Client: The target is a TIGR03083 family protein from Geodermatophilaceae.

Target sequence: MELDDYLPVLQKANARFADVAAEAVLARGWETPVPGCPGWTLADLVWHLAEVQHFWTWVVRTRASDPGAYAEPVRRPDDELLGFGLAQSAELETVLDGADPAERVWTWAPRQDVGFVLRRQAMEAVVHTVDAEQVLGDVRPVPTGVGLDGLDEWLEVMVPGALPEGPPEGAHPVVLHAVDAGVDRVLFPGSRPAPIARLTGTAGDLLLAVWRRVPLEVLTVDGDGFQAAAMIDLVRLE

Starting minibinder: DFERLFRRLLRRFRDNRDNRRFFDRFLRFFGYFRRWFRSFYNWYLRRNGGKFMSERSLYFFVKFRFSFI

Predicted starting complex, target first:
């Protein structure tokens, strides 16, 4: 994906999230469990996305160099959550639209600019939109381009972030084949000569699998599926 | 001093009602999170002349790096 593609992706994901969350509240209620976020209710999911977007809005708007000055919002009552979430999404979209992507801001990653925030928040909104869709039971496919870029982000940002010393000795390569994009990606590509497994699916389903929003069984698994799952589990702190 | 900072960070997540889920997940992955944090702590000190970030900055660093908090 190109840099100019992320804001439209974020906007589309935010709009879908709000619509689906509102429908899920009416159909299921605020206390309904979120399958993709074990231990969370729908209320927790709506609050979480709003709080994340409130934080990154503050980072971009203030050009923060350190997160310590951030003032956490007070969690809103359930009947204010949808409105608060819509407001935070609109604020985030506005500050990102108005910002130079090359502008330096604090992030938790080596890349310290607005462009990192833009990509990360687009992908966070996409995955949490799937979380809301799973509550409602109306999951929309993640588009190929979004899925592949999100998978690349996971490989480029989340893997090194979770494993600062690299993969443990004996880690196995896992091939991730995006059938709709016609490309391979490899988790732990230099760790051993041969991959332990090849996981085949759409780029969107591969993205959701590495984020554990879907089981590996939605993919075609060639090789050792238990070891493939174990390798992906090395990356998570969710 | 690493040990004291690590325990204070965990307590901060445990004592916040909205972060209790992070603490429960942390217990399942305690060895990994501790190893990760030790590596990060040492890396950060090397880059900042032996000074670490404030406890408040660390809290937000962890909270928004591990997106389910």
């Amino acid at each position: 994906m190109e840099l100019d593609d992320y804001l439209p992706v974020l906007q589309k994901a935010n709009a879908r999230f709000a619509d689906v969350a509102a429908e899920a509240v009416l159909a299921r209620g605020w206390e309904t469990p979120v399958p993709g976020c074990p231990g969370w209710t729908l209320a927790d999911l709506v609050w979480h996305l709003a709080e994340v977007q409130h934080f990154w809005t503050w980072v971009v708007r203030t050009r923060a160099s350190d997160p310590g000055a951030y003032a956490e919002p007070v969690r809103r009552p359930d009947d204010e959550l949808l409105g608060f979430g819509l407001a935070q999404s609109a604020e985030l979209e506005t500050v990102l639209d108005g910002a130079d992507p090359a502008e330096r801001v604090w992030t938790w990653a080596p890349r310290q600019d607005v462009g990192f925030v833009l990509r990360r928040q687009a992908m966070e909104a996409v995955v949490h939109t799937v979380d809301a869709e799973q509550v409602l039971g109306d999951v929309r496919p993640v588009p190929t381009g979004v899925g592949l870029d999100g998978l690349d982000e996971w490989l480029e940002v989340m893997v090194p972030g979770a494993l600062p010393e690299g993969p443990p000795e004996g880690a196995h390569p896992v091939v991730l084949h995006a059938v709709d994009a016609g490309v391979d990606r490899v988790l732990f590509p230099g760790s051993r000569p041969a991959p332990i497994a090849r996981l085949t699916g759409t780029a969107g389903d591969l993205l959701l699998a590495v984020w554990r929003r879907v089981p590996l069984e939605v993919l075609t698994v060639d090789g050792d599926g238990f070891q493939a799952a174990a390798m992906i589990d090395l990356v998570r702190l969710e | 001093d690493f040990e004291r900072l690590f325990r204070r960070l965990l307590r901060r997540f445990r004592d916040n009602r909205d972060n209790r889920r992070f603490f429960d997940r942390f217990l399942r992955f305690f060895g990994y999170f501790r190893r990760w944090f030790r590596s990060f702590y040492n890396w950060y000190l090397r880059r900042n002349g032996g000074k670490f970030m404030s406890e408040r900055s660390l809290y937000f660093f962890v909270k928004f790096r591990f997106s389910f908090i």

Consultant: All structures and binding effects here are predicted by computation, not measured in a laboratory.

Client: What does F64Y + F68V do to the binder?

Consultant: Predicted affinity is about the same, so the start remains the current lead. In helix 4, Tyr64 keeps phenylalanine's contacts with target Val52, Phe55 and Tyr70. Loop residue 68 leaves target Glu238 for Trp108, Arg120, Met158 and Trp211. The changes could be neutral or could cancel.

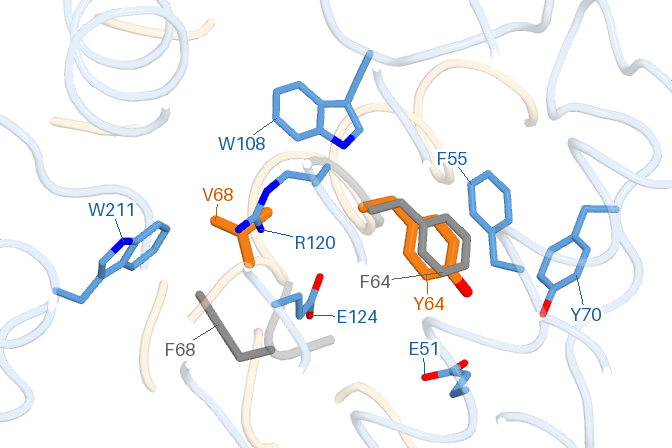
F64Y + F68V near target Phe55 and Trp211, with old side chains gray, new ones orange and target residues blue. Here and below, any dashes link polar atoms that lie close in one sampled model; a bond that most other predictions lack is treated as absent in the text.

Client: And R21E + F61S?

Consultant: The modelled interaction gets weaker. In helix 2, Glu21 still touches target Trp40 but brings negative charge near Asp44. In helix 4, Ser61 reaches only target Trp106, where phenylalanine also met Trp108. Either repulsion or lost packing could be responsible.

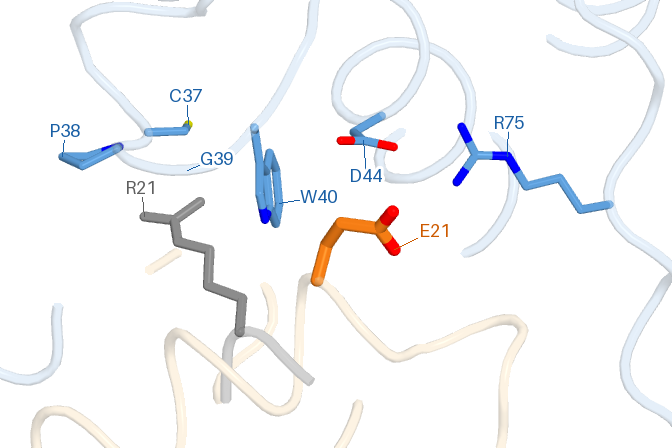
R21E beside target Trp40 and Asp44.

Client: What about D18K + R25K?

Consultant: This pair is predicted to strengthen binding and becomes the current lead. Loop residue 18 gives up its salt bridge to target Arg75. In helix 2, Arg25 only grazed target Pro38, whereas Lys25 hydrogen-bonds to the Arg236 backbone and rests against Leu237. That may outweigh its closeness to the target's positive Arg212, though this candidate cannot separate the changes.

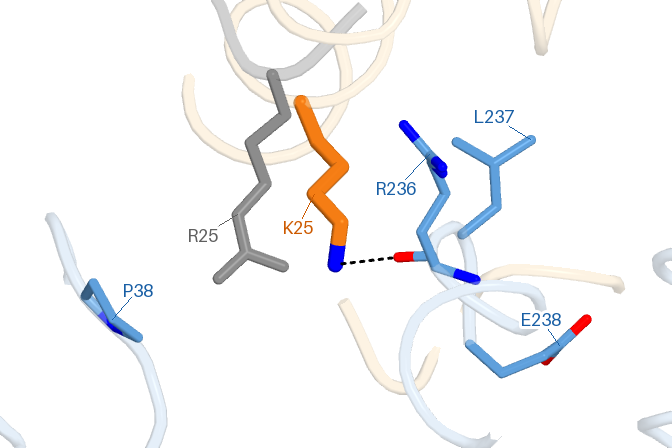
R25K with target Pro38, Arg236 and Leu237.

Client: How does Y32V + F61I fare?

Consultant: It is less likely to bind, by the model. In helix 3, Val32 keeps tyrosine's contact with target Leu237 but loses Arg236, while Ile61 trades target Trp108 for Pro67. Smaller, branched side chains may cover these surfaces less well than rings.

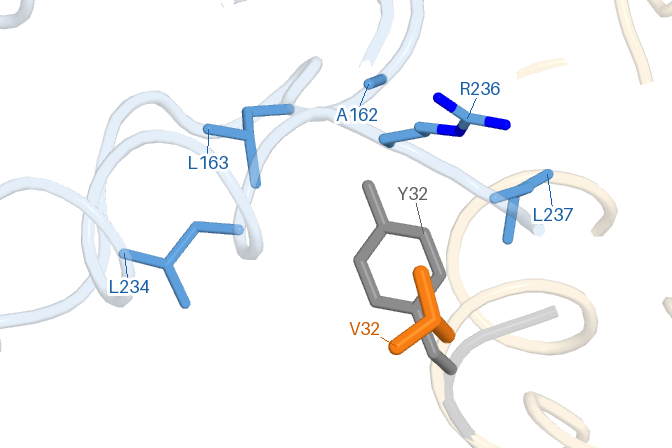
Y32V near target Arg236 and Leu237.

Client: What happens with K18N + R21F?

Consultant: Predicted binding hardly moves, and the current lead stays. Asn18 hydrogen-bonds to the backbone of target Pro73, which lysine only brushed. Phe21 keeps target Trp40 and avoids the like charge of Arg213, but loses Cys37. Gains and losses may balance.

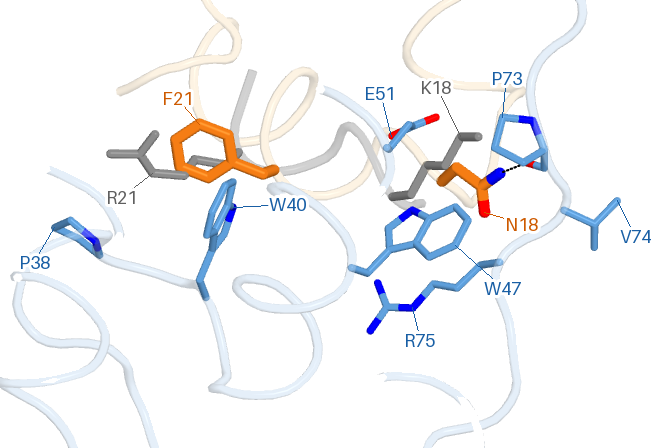
K18N + R21F near target Trp40 and Pro73.

Client: And F64Y alone?

Consultant: Predicted affinity is lower. Either ring sits against target Val52, Phe55 and Tyr70, and the binder backbone still bonds to target Trp108, so these contacts don't explain it. Perhaps the hydroxyl is costly to bury in a largely nonpolar pocket.

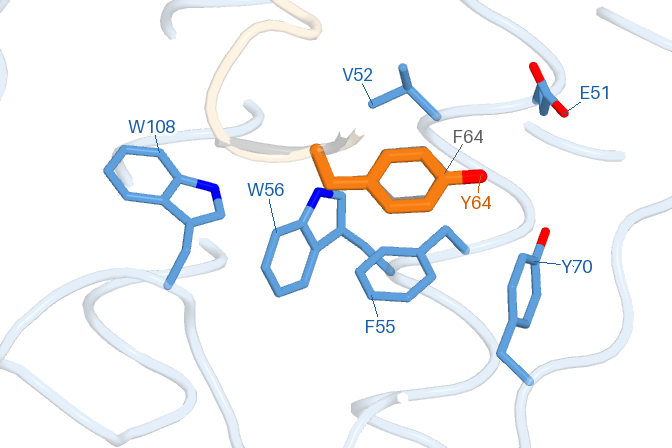
F64Y among target Val52, Phe55 and Tyr70.

Client: What does F29W do?

Consultant: It is predicted to weaken binding. This loop residue keeps target Arg236 and adds Glu238, but binder Lys25 and Phe33 both lose target Leu237. The larger ring may displace its neighbours.

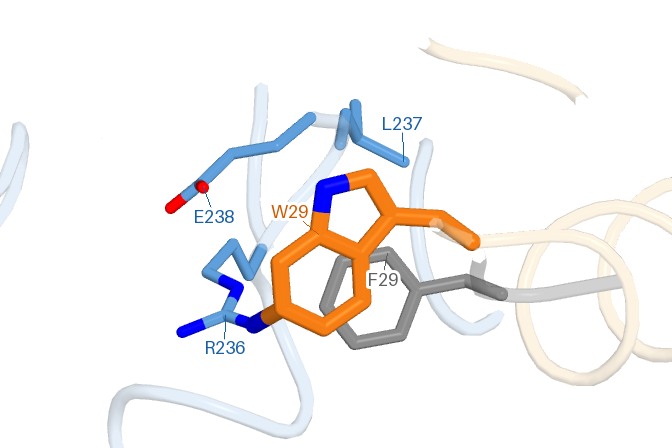
F29W beside target Arg236, Leu237 and Glu238.

Client: How about F33N + S67D?

Consultant: The modelled interaction gets much weaker. In helix 3, Asn33 loses phenylalanine's packing against target Leu237. In the loop, Ser67 hydrogen-bonded to target His48 and Glu124, whereas Asp67 engages only His48. A carboxylate probably suits the acidic Glu124 poorly, though either change could dominate.

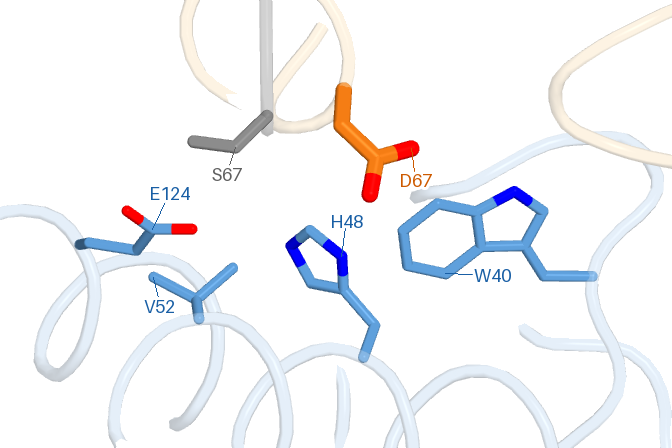
S67D with target His48 and Glu124.

Client: And R56I + Y59R, in helix 4?

Consultant: This candidate is far less likely to bind, by the model, and cannot be placed reliably, so its contacts are unknown. Arg56 hydrogen-bonded to the backbone of target Gly68 and Tyr70, which isoleucine's side chain cannot do. Tyr59 only skimmed target Glu72, but its replacement may also matter.

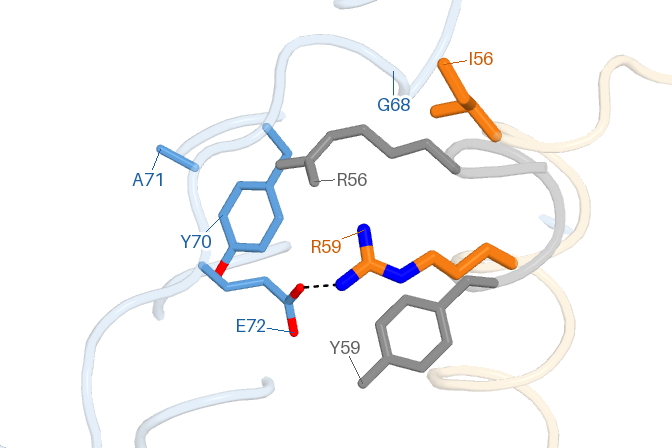
R56I + Y59R with target Gly68, Tyr70 and Glu72.

Client: What comes of Y32W?

Consultant: Predicted affinity is essentially unchanged, so Tyr32 stays. Tryptophan retains target Arg236 and Leu237, adding Ala162 and a bond to the Leu234 backbone, while binder Trp36 loses target Pro164. Extra contacts at one position need not bring a net gain.

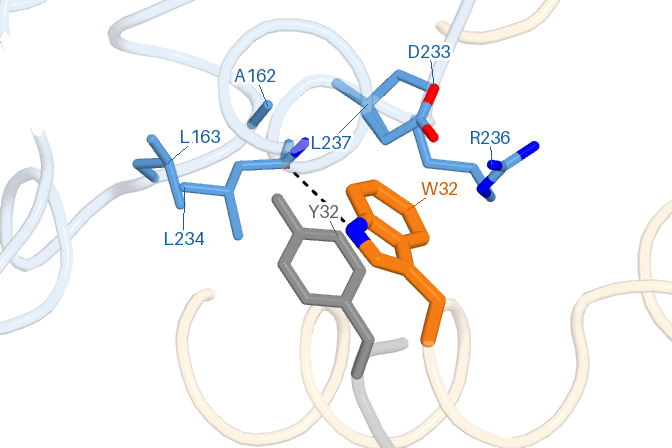
Y32W near target Ala162, Leu234 and Arg236.

Client: And F68V alone?

Consultant: The modelled interaction gets stronger, making this the current lead. Phenylalanine lay against target Arg120, Glu124 and Trp211. Valine keeps the latter two, adds Val127, and hydrogen-bonds through its backbone to target Arg213. Its smaller size may let the binder's tail settle closer. Binder Arg20 also gains a salt bridge to target Asp44.

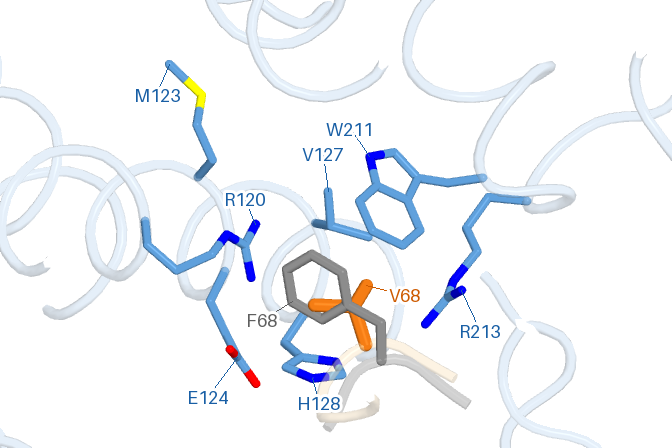
F68V among target Glu124, Val127, Trp211 and Arg213.

Client: What does F64Y do on this background?

Consultant: Predicted affinity is much lower. Tyrosine again keeps phenylalanine's contacts, but binder Lys18 and Arg20 lose the salt bridges they make in the current lead to target Glu51 and Asp44, respectively. Accommodating the hydroxyl may shift the wider interface.

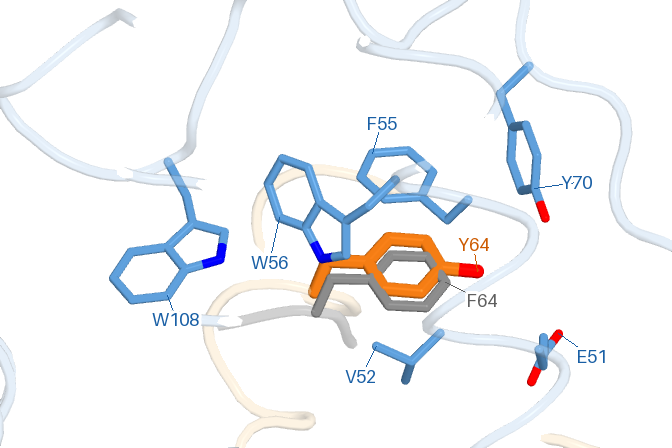
F64Y with target Glu51, Phe55 and Tyr70.

Client: How does K18N + K25R compare?

Consultant: It is predicted to weaken binding greatly. Lys18 now bridges target Glu51 and Glu72, which neutral asparagine cannot do. Arg25 loses lysine's hold on target Arg236 and Leu237 and scarcely reaches Glu238. Both losses plausibly contribute.

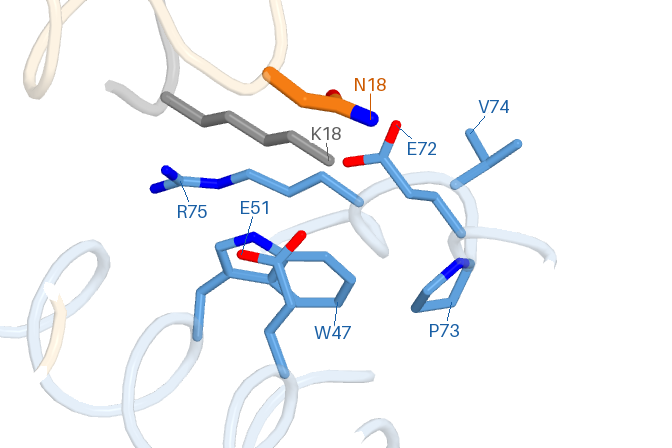
K18N near target Glu51, Glu72 and Pro73.

Client: What about R21Y + R65F?

Consultant: Binding is less likely, by the model. Tyr21 leaves target Cys37, spreads across Trp40, Asp44, Trp47 and His48, and bonds to Glu51. However, Phe65 in helix 4 forfeits arginine's salt bridge to target Glu238, and binder Lys18 and Arg20 lose bridges too. The added packing apparently fails to replace those charge pairs.

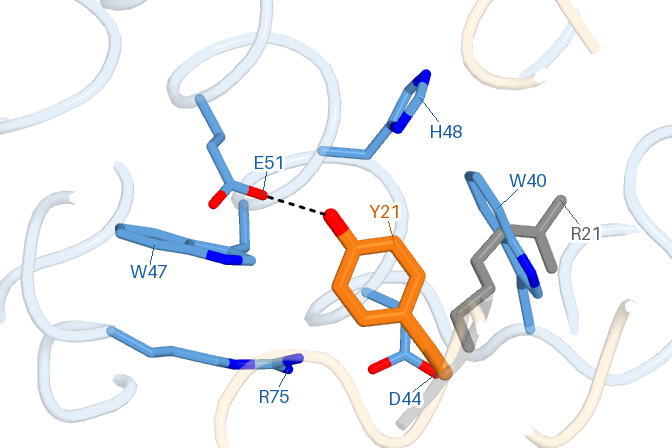
R21Y beside target Trp40, Trp47, His48 and Glu51.

Client: And K25R + F64Y?

Consultant: The modelled interaction becomes far weaker. Residue 25 moves from target Arg236 and Leu237 to Glu238, while Tyr64 keeps the same pocket contacts. The lost lysine anchor may compound the cost of a buried hydroxyl.

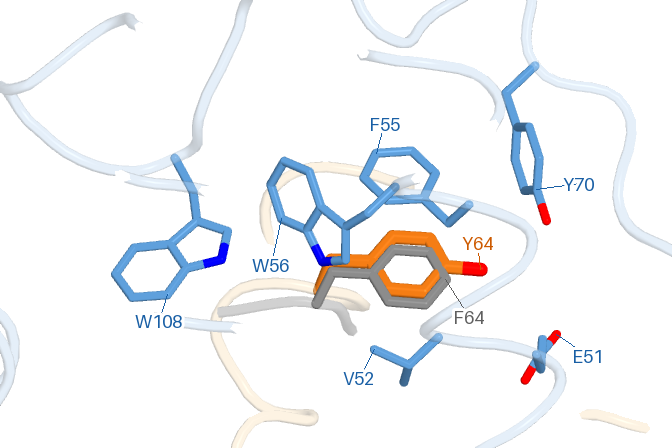
F64Y near target Val52, Phe55 and Trp108.

Client: What does K25R do by itself?

Consultant: Predicted affinity falls sharply. Arginine bonds to the backbone of target Glu238 instead of Arg236 and loses the Leu237 packing. With charge unchanged, this suggests that lysine's shorter reach and compact tip fit this stretch better.

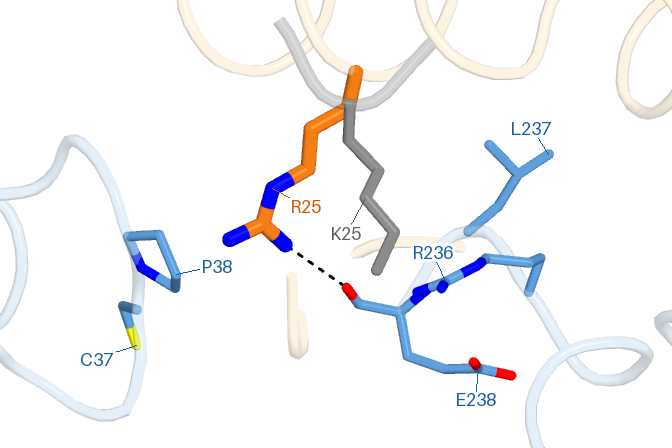
K25R with target Arg236, Leu237 and Glu238.

Client: And K63R?

Consultant: By the model, this candidate is much less likely to bind. From helix 4, Lys63 pairs with both target Glu51 and Glu72, while arginine keeps only Glu51. Its broad, flat tip may not fit between the two acids.

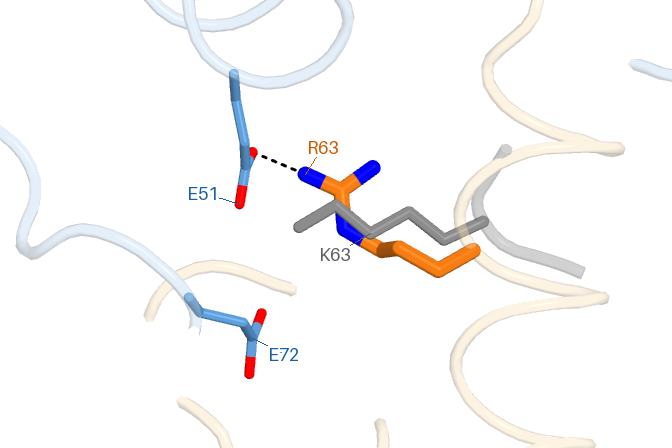
K63R with target Glu51 and Glu72.

Client: How does F60L + F64Y fare?

Consultant: The pair is predicted to weaken binding. In helix 4, Leu60 keeps target Pro67 and Glu72 but swaps Tyr70 for Gly68. Tyr64 gains a hydrogen bond to target Glu51 and loses Val52. That bond seemingly does not repay the lost packing.

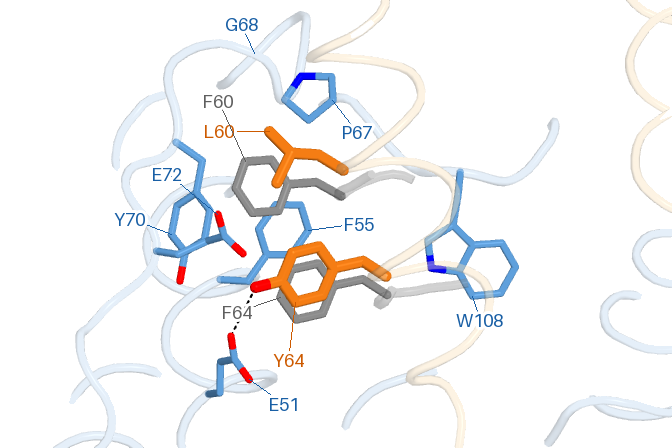
F60L + F64Y near target Glu51, Pro67 and Tyr70.

Client: Which design is best overall?

Consultant: The one carrying D18K + R25K + F68V. Its predicted affinity is far higher than the start's, and its interface is modelled with confidence.

Final sequence: DFERLFRRLLRRFRDNRKNRRFFDKFLRFFGYFRRWFRSFYNWYLRRNGGKFMSERSLYFFVKFRFSVI

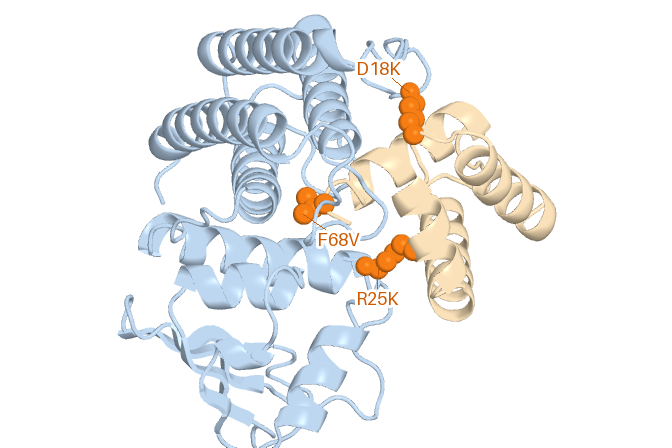
The whole final complex, with the target pale blue, the binder pale orange and the D18K + R25K + F68V side chains as orange spheres.

Client: What does this target want from a binder?

Consultant: The predictions favor lysine at binder position 25, against target Arg236 and Leu237, and at 63, between target Glu51 and Glu72. They favor phenylalanine at 64, in the target's Val52, Phe55 and Tyr70 pocket, and compact valine at 68, near target Val127 and Trp211. Single changes support each of these.

Paired changes point less firmly to aromatic rings at binder positions 32, 33, 60 and 61, arginine at 56 and 65, serine at 67, and lysine at 18 once it reaches the target's acids. The predictions argue against arginine at 25 or 63, tyrosine at 64, tryptophan at 29 and, more tentatively, acidic side chains near target Asp44 or Glu124.